# Reshaping an antibody interface against a DUF3108 protein

The target is a DUF3108 domain-containing protein from the Bacteroidota/Chlorobiota group. The site on it combines a loop bearing acidic residues, neighboring strands rich in hydrophobic side chains, and a loop nearer the C-terminus.

Target sequence: MLKTIAIILSGFSLILAQQEEQHVWKVVNADNGTKFWYDASSVDTMKADRFNIWILETYQPPKQYEGIDGDVFRAKTLYTINLTTVKYGILKVRYYDLSNKEIFSFDYDKPMPPESIRFPYPITDDSILFYLIKELFGPKGEKLPKIN

The binder is an antibody Fv with a heavy chain (HC) and a light chain (LC).

Starting design: VH: EVQLQESGPSLVKPSQTLSLTCSVTGDSVSKRRWSWIRKFPGNKLEYMGYIRSSGTIYYHPSLKSRISITRDTSKNQYYLQLNSVTTEDTATYYCARGVGDYWGQGTSVTVSS VL: DIVLTQSPATLSVTPGDSVSLSCRASQSVEFFLHWYQQKSHESPRLLIKYIFKRESGIPSRFSGSGSGTDFTLSINSVETEDFGMYFCQQVIESPVTFGGGTKLEIK

In silico complex, binder last:
Amino acid sequence: MLKTIAIILSGFSLILAQQEEQHVWKVVNADNGTKFWYDASSVDTMKADRFNIWILETYQPPKQYEGIDGDVFRAKTLYTINLTTVKYGILKVRYYDLSNKEIFSFDYDKPMPPESIRFPYPITDDSILFYLIKELFGPKGEKLPKIN
Amino acid sequence: EVQLQESGPSLVKPSQTLSLTCSVTGDSVSKRRWSWIRKFPGNKLEYMGYIRSSGTIYYHPSLKSRISITRDTSKNQYYLQLNSVTTEDTATYYCARGVGDYWGQGTSVTVSS
Amino acid sequence: DIVLTQSPATLSVTPGDSVSLSCRASQSVEFFLHWYQQKSHESPRLLIKYIFKRESGIPSRFSGSGSGTDFTLSINSVETEDFGMYFCQQVIESPVTFGGGTKLEIK
């Protein structure tokens, strides 16, 4: 479901465009030199072995994809994570150019995939999600939150 | 509604230049990536090249020495020239937006003496 | 160049059958894979982009799946209008390449 926010107080016309999500970005500097940000505002709602989280990455040099017009300097991805199976899926992708203009937008969750195919990708020890899990749950993986 | 239409000769002799025009309605050739794609006998598709909104051009390496893609924004058209054709260039030629979200009808081109 | 290998080359079925068409990439294309249909006497039509997303107007009997190098187009309960050629396409890097196609034909 698209979030629609009335931006009336800013003096702009009411637009049925997808609302920009408000994020509280927190940096992760991984041991391998990888740097990314996660949305700390969604951390308070993680209560099980399954959660969704926005990740922000920057690219220097910018990435170029043949399917996308423009250079990608920043990427915002909504991941869906299954800690029990150690797998993930992608729900939303947003790419931005140097001027922070959105040049690509894609939603895999319209409609939401059935759970049997929602987490198709393994979390490997060289992925940003591996480092995200270390950041959120610490070096003592044995103390991960338990499902009741 | 975006529509693309190819026009040009259906028969070209070996060693001549194949020239095709794509006419676009419902969108602007100055704002997108506009491509030429061909389909050989036997259903093999080849992405020949494109022109970007910036005017920057890409050519498939195998065609680079003899292909030219240009545009005329005032006519809302873009063009393919393929020099020194051989019978191996016999194909159906398509213009397309981007990587293929809209395609023209295609024009069959035979290279034969 | 990234090579896309489609199998089978030809698939003969009766309307009502459910089928799966394979596309394998020589290296990872991430999610940058599209599917096209080309019926007799028509231009290619984009069916599914980015592995899973059906284009507007495409019937729900078409679905895509896969990841990285291994992709499938599924057609649940083939209809007579579905016969024709099906191509996969990678758009991660230049040159953009297509698979060799699968011909879906009536048995």

Numbering is sequential along each chain, and residues without an HC or LC label belong to the target. Each variant is built on and compared with the working design, the best one so far. All structures and binding outcomes here are computed, and none is measured.

## CDR-L3 and the surroundings of target E66

The first variant carries LC S94N, and predicted affinity decreases sharply. In the starting design, LC S94 of CDR-L3 lies against target E66 and hydrogen bonds to it. Asparagine can also donate a hydrogen bond, but its larger amide may not fit here. The variant yields no reliable model of the complex in which to check this, and the starting design stays.

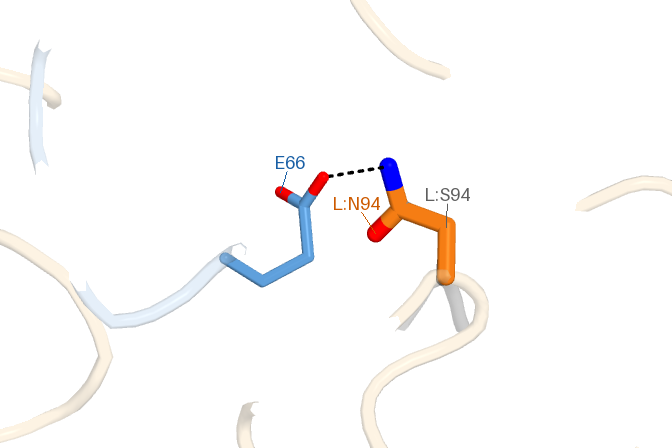
LC S94N beside target E66, with the old side chain in gray, the new one in orange and the target in blue. Dashes in these pictures mark polar contacts in a single prediction; the text goes by what most predictions agree on, which may be fewer bonds.

Combining HC Y50H, LC F31Y and LC I51Y gives a poorer predicted binder. Beforehand, HC Y50 hydrogen bonds to E66, LC F31 rests on V93, F104 and Y108, and LC I51 only grazes Y121. Histidine may fall short of E66, or the hydroxyl added at LC 31 may be costly to bury. With no dependable structure for the variant, the cause stays open, and all three mutations are dropped.

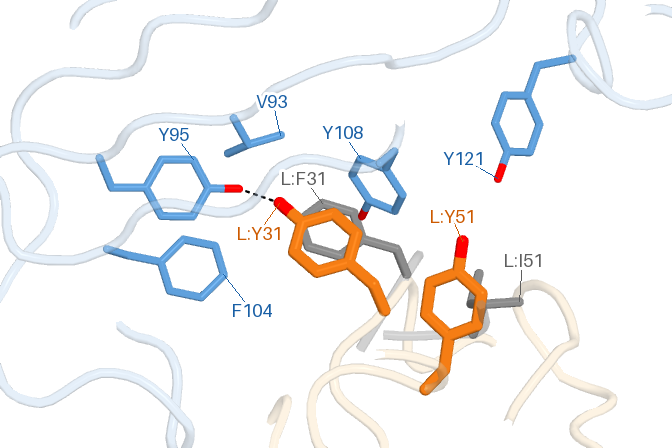
LC F31Y and LC I51Y with target V93, Y95, F104, Y108 and Y121.

With HC R33F, LC V91A and LC E93D, predicted affinity is essentially unchanged. HC R33 in CDR-H1 gives up a salt bridge to E66 and a hydrogen bond to its backbone, while the phenylalanine settles against G67 and D69. LC A91 loses the valine's packing on G67 but keeps the backbone hydrogen bonds to E66 and G67, and LC 93 remains peripheral.

Elsewhere, HC Y50 gains packing on E66, and HC S53 gains a backbone hydrogen bond to D69. Gains and losses may cancel, and the working design is kept.

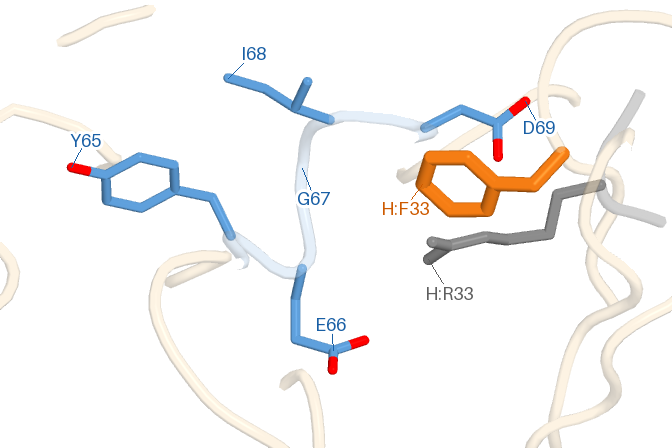
HC R33F beside the target loop from Y65 to D69.

## The light-chain rim and CDR-H2

HC S53A, LC F52L and LC S94A together make the modelled interaction stronger. HC 53 has no lasting target contact in either form, and leucine at LC 52 in CDR-L2 preserves the packing on Y108. LC A94 loses the serine's hydrogen bond but still touches E66, against which HC Y50 now packs too.

No single mutation can be credited, but the hydrogen bond from LC 94 appears dispensable in this setting. Alongside the asparagine result, this suggests that small size matters more there than polarity. This variant becomes the working design.

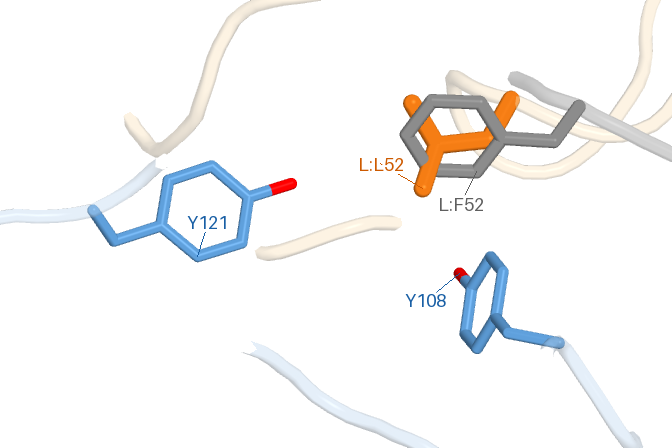
LC F52L with target Y108 and Y121.

Next come HC Y50I, LC E30L and LC V96I, and predicted affinity increases. In CDR-L1, LC 30 trades a hydrogen bond to Y65 for hydrophobic contact with Y121, while LC I96 stays against E66. HC I50 loses the tyrosine's contacts with E66.

The nearby arginines rearrange: HC R52 takes over the salt bridge to E66 from HC R33, which now packs against D69. LC S67 also gains contact with P120. The added packing at the rim may outweigh the lost hydrogen bonds, though the effects cannot be separated. All three mutations are carried forward.

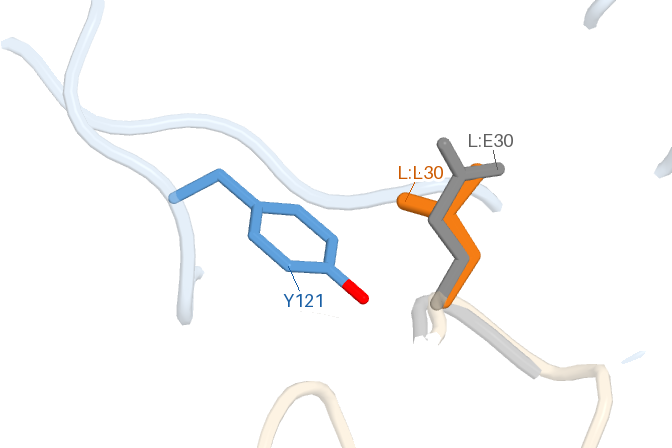
LC E30L near target Y121, with the old binder laid onto the new pose.

## CDR-L1 and positions across the interface

The set LC F31E, LC F32W and LC V91S is predicted to destabilize the complex severely. In the working design, LC F31 covers V93 and F104, LC F32 lies against Y65 and I68, and LC V91 touches G67 while pairing with the backbone of E66 and G67. The variant cannot be placed with confidence and is discarded. A charge on a hydrophobic patch, a bulkier ring and lost valine packing could each contribute.

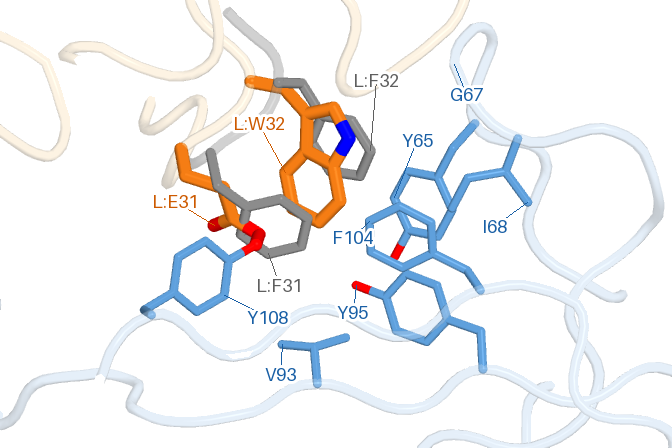
LC F32W and LC F31E among target Y65, I68, V93, Y95, F104 and Y108.

HC I57L alone leaves the modelled interaction about as strong as before. Neither isomer at this CDR-H2 position makes a persistent contact with the target, which fits the neutral result. A backbone hydrogen bond from LC G68 to Y121 disappears without evident cost. The mutation is not retained.

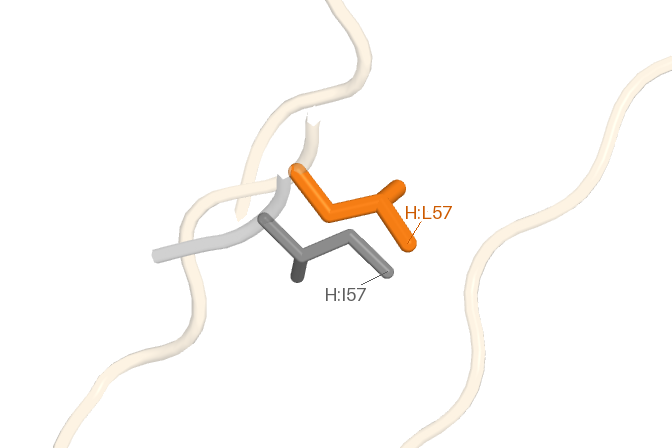
HC I57L, with no target residue close enough to be drawn.

A variant with LC F31G, LC F32Y and LC Y50S is a much poorer predicted binder. Glycine removes the ring that covers V93 and F104, and tyrosine adds a hydroxyl near Y65 and I68. Serine replaces LC Y50, which lies against F104 and F106 and hydrogen bonds to the G67 backbone. Losing so much aromatic surface at once is a plausible cause, but no trustworthy pose emerges to show it. The working design stands.

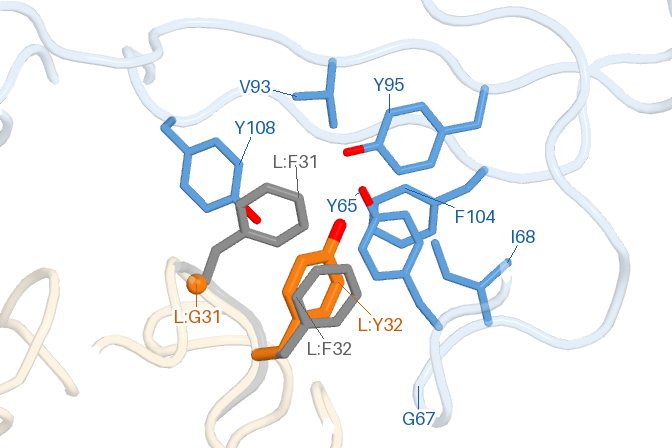
LC F32Y and LC F31G, laid onto the earlier design's pose, with target Y65, I68, V93, Y95 and F104.

Predicted affinity falls steeply with LC S28A, LC L30G and LC E93G. LC 30 loses its packing on Y121, LC 28 loses a glancing contact with the same ring, and LC 93 still only brushes E66.

The binder also shifts. The salt bridge to D69 passes from HC R33 to HC R52, LC Y50 loses its hydrogen bond to G67, and LC S67 leaves P120. The leucine may help hold the rim in place, or the new glycines may loosen their loops. None of these mutations is kept.

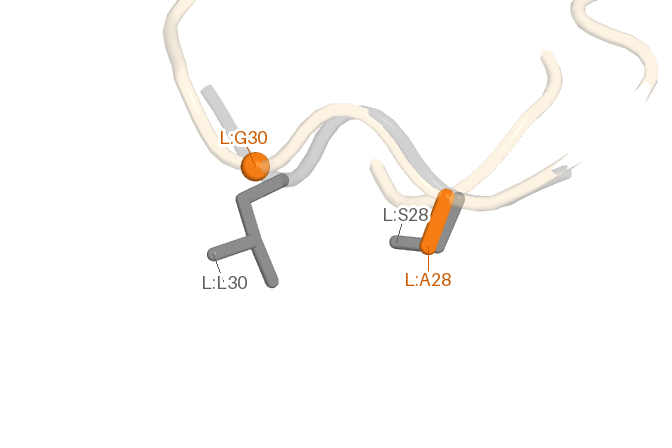
LC L30G and LC S28A, with the old binder laid onto the new pose and no target residue near enough to be drawn.

LC F32W on its own makes the modelled interaction far weaker and is set aside. This isolates one member of the earlier set with LC F31E and LC V91S: tryptophan suffices for a large loss, although its companions are not thereby cleared. No credible complex is obtained, but the indole is probably too bulky for the space that phenylalanine fills against Y65 and I68.

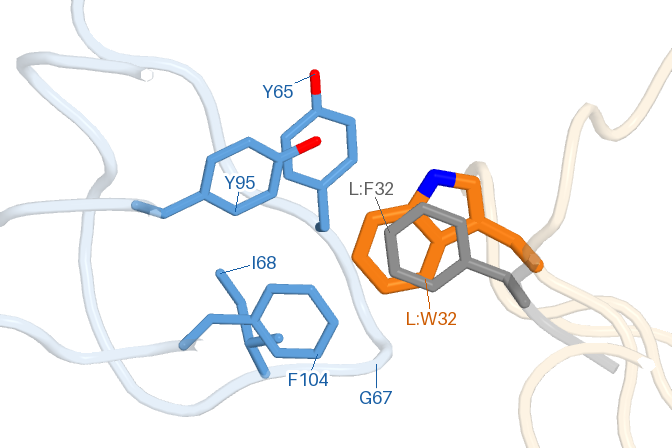
LC F32W with target Y65, G67, I68, Y95 and F104.

## Between the target's strands and acidic loop

LC Y50N, in CDR-L2, is predicted to stabilize the complex greatly. Asparagine keeps contact with F104 but gives up the tyrosine's packing on F106 and its hydrogen bond to G67. The gains come from neighbors: LC F32 reaches F104, LC I51 meets F106, and LC S67 hydrogen bonds to the backbone of I117.

A smaller residue may let the light chain seat more closely on the strands. Serine here was also small, but it came with mutations at LC 31 and LC 32 that could have masked any benefit. LC Y50N joins the working design.

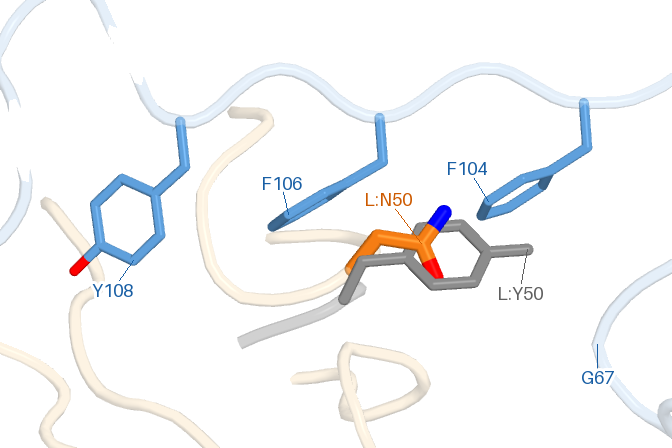
LC Y50N with target G67, F104, F106 and Y108.

When LC F32I, LC V91D and LC A94P are introduced, predicted affinity decreases by a wide margin. Isoleucine replaces a ring that now spans Y65, I68 and F104. Aspartate puts a negative charge where LC V91 meets E66 and G67, and proline constrains the backbone where LC A94 touches E66. Lost packing, repulsion and a distorted CDR-L3 are all possible, since the binding geometry is unresolved. The variant is dropped.

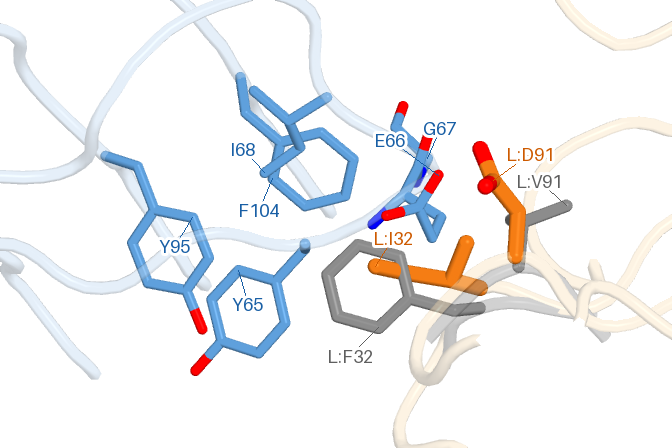
LC F32I and LC V91D, laid onto the earlier design's pose, with target Y65, E66, G67, I68, Y95 and F104.

HC R52F, LC F31Y and LC F32V produce a far poorer predicted binder. HC R52 by now only skims E66, whereas LC F31 nestles among I90, V93, Y95, F104 and F106. A hydroxyl may suit that hydrophobic setting badly, and valine probably cannot bridge loop and strand as LC F32 does. Both ideas are inferences, as the variant has no reliable pose, and the working design is unchanged.

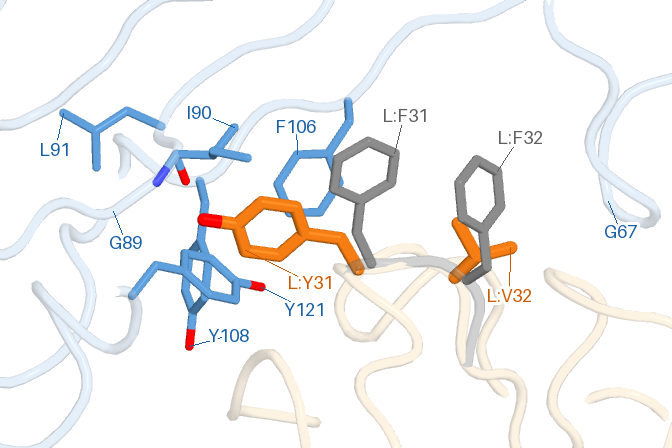
LC F31Y and LC F32V, laid onto the earlier design's pose, with target G67, I90, L91, F106, Y108 and Y121.

LC I92H, in CDR-L3, makes little difference to predicted affinity. Like isoleucine, histidine lies against Y65 and keeps the backbone hydrogen bond with E66. The position seems to have some latitude, perhaps because that bond needs no particular side chain. Isoleucine is retained.

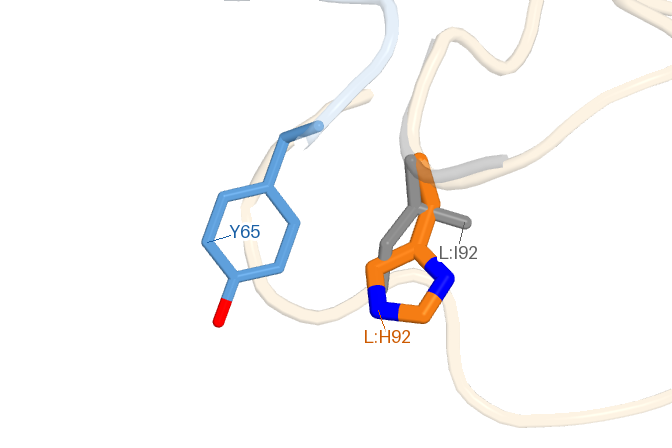
LC I92H beside target Y65.

## The interface as a whole

The best design overall is the working design established by LC Y50N, a far better predicted binder than the start, with a confidently modelled interface. It carries HC Y50I, HC S53A, LC E30L, LC Y50N, LC F52L, LC S94A and LC V96I.

Final design: VH: EVQLQESGPSLVKPSQTLSLTCSVTGDSVSKRRWSWIRKFPGNKLEYMGIIRASGTIYYHPSLKSRISITRDTSKNQYYLQLNSVTTEDTATYYCARGVGDYWGQGTSVTVSS VL: DIVLTQSPATLSVTPGDSVSLSCRASQSVLFFLHWYQQKSHESPRLLIKNILKRESGIPSRFSGSGSGTDFTLSINSVETEDFGMYFCQQVIEAPITFGGGTKLEIK

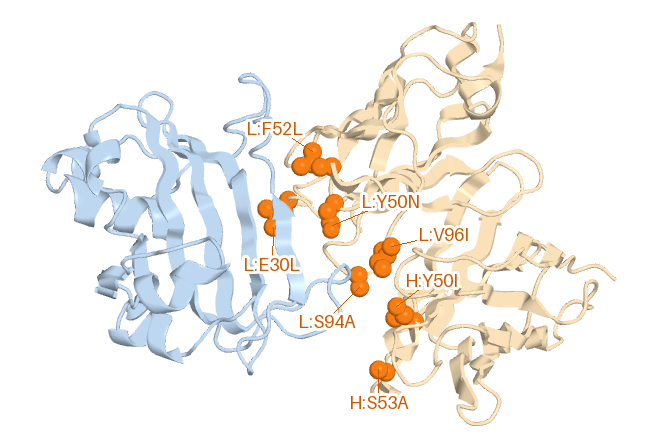
The whole final complex, with the target in pale blue, the binder in pale orange and side chains that differ from the start as orange spheres.

The predictions favor an interface carried mainly by the light chain, with phenylalanine at LC 31 on the hydrophobic strands and phenylalanine at LC 32 bridging Y65, I68 and F104. Beside them, they prefer asparagine to tyrosine at LC 50, with aliphatic residues at LC 51 and LC 52 covering F106 and Y108. At the rim, LC 66 to 68 hydrogen bond to Y108, I117 and Y121. Leucine at LC 30 is supported only in combination with other mutations.

Along the acidic loop, the favored arrangement pairs the backbone of LC 91 and LC 92 with E66 and G67, and sets a small residue at LC 94 and an aliphatic one at LC 96 against E66. HC R33 supplies a salt bridge to D69, although one variant tolerates phenylalanine there.

The predictions argue most directly against tryptophan at LC 32 and asparagine at LC 94. With less certainty, because the mutations came in groups, they also disfavor other replacements of either central phenylalanine, acidic or small polar residues at LC 91, proline at LC 94, and new glycines in CDR-L1 and CDR-L3.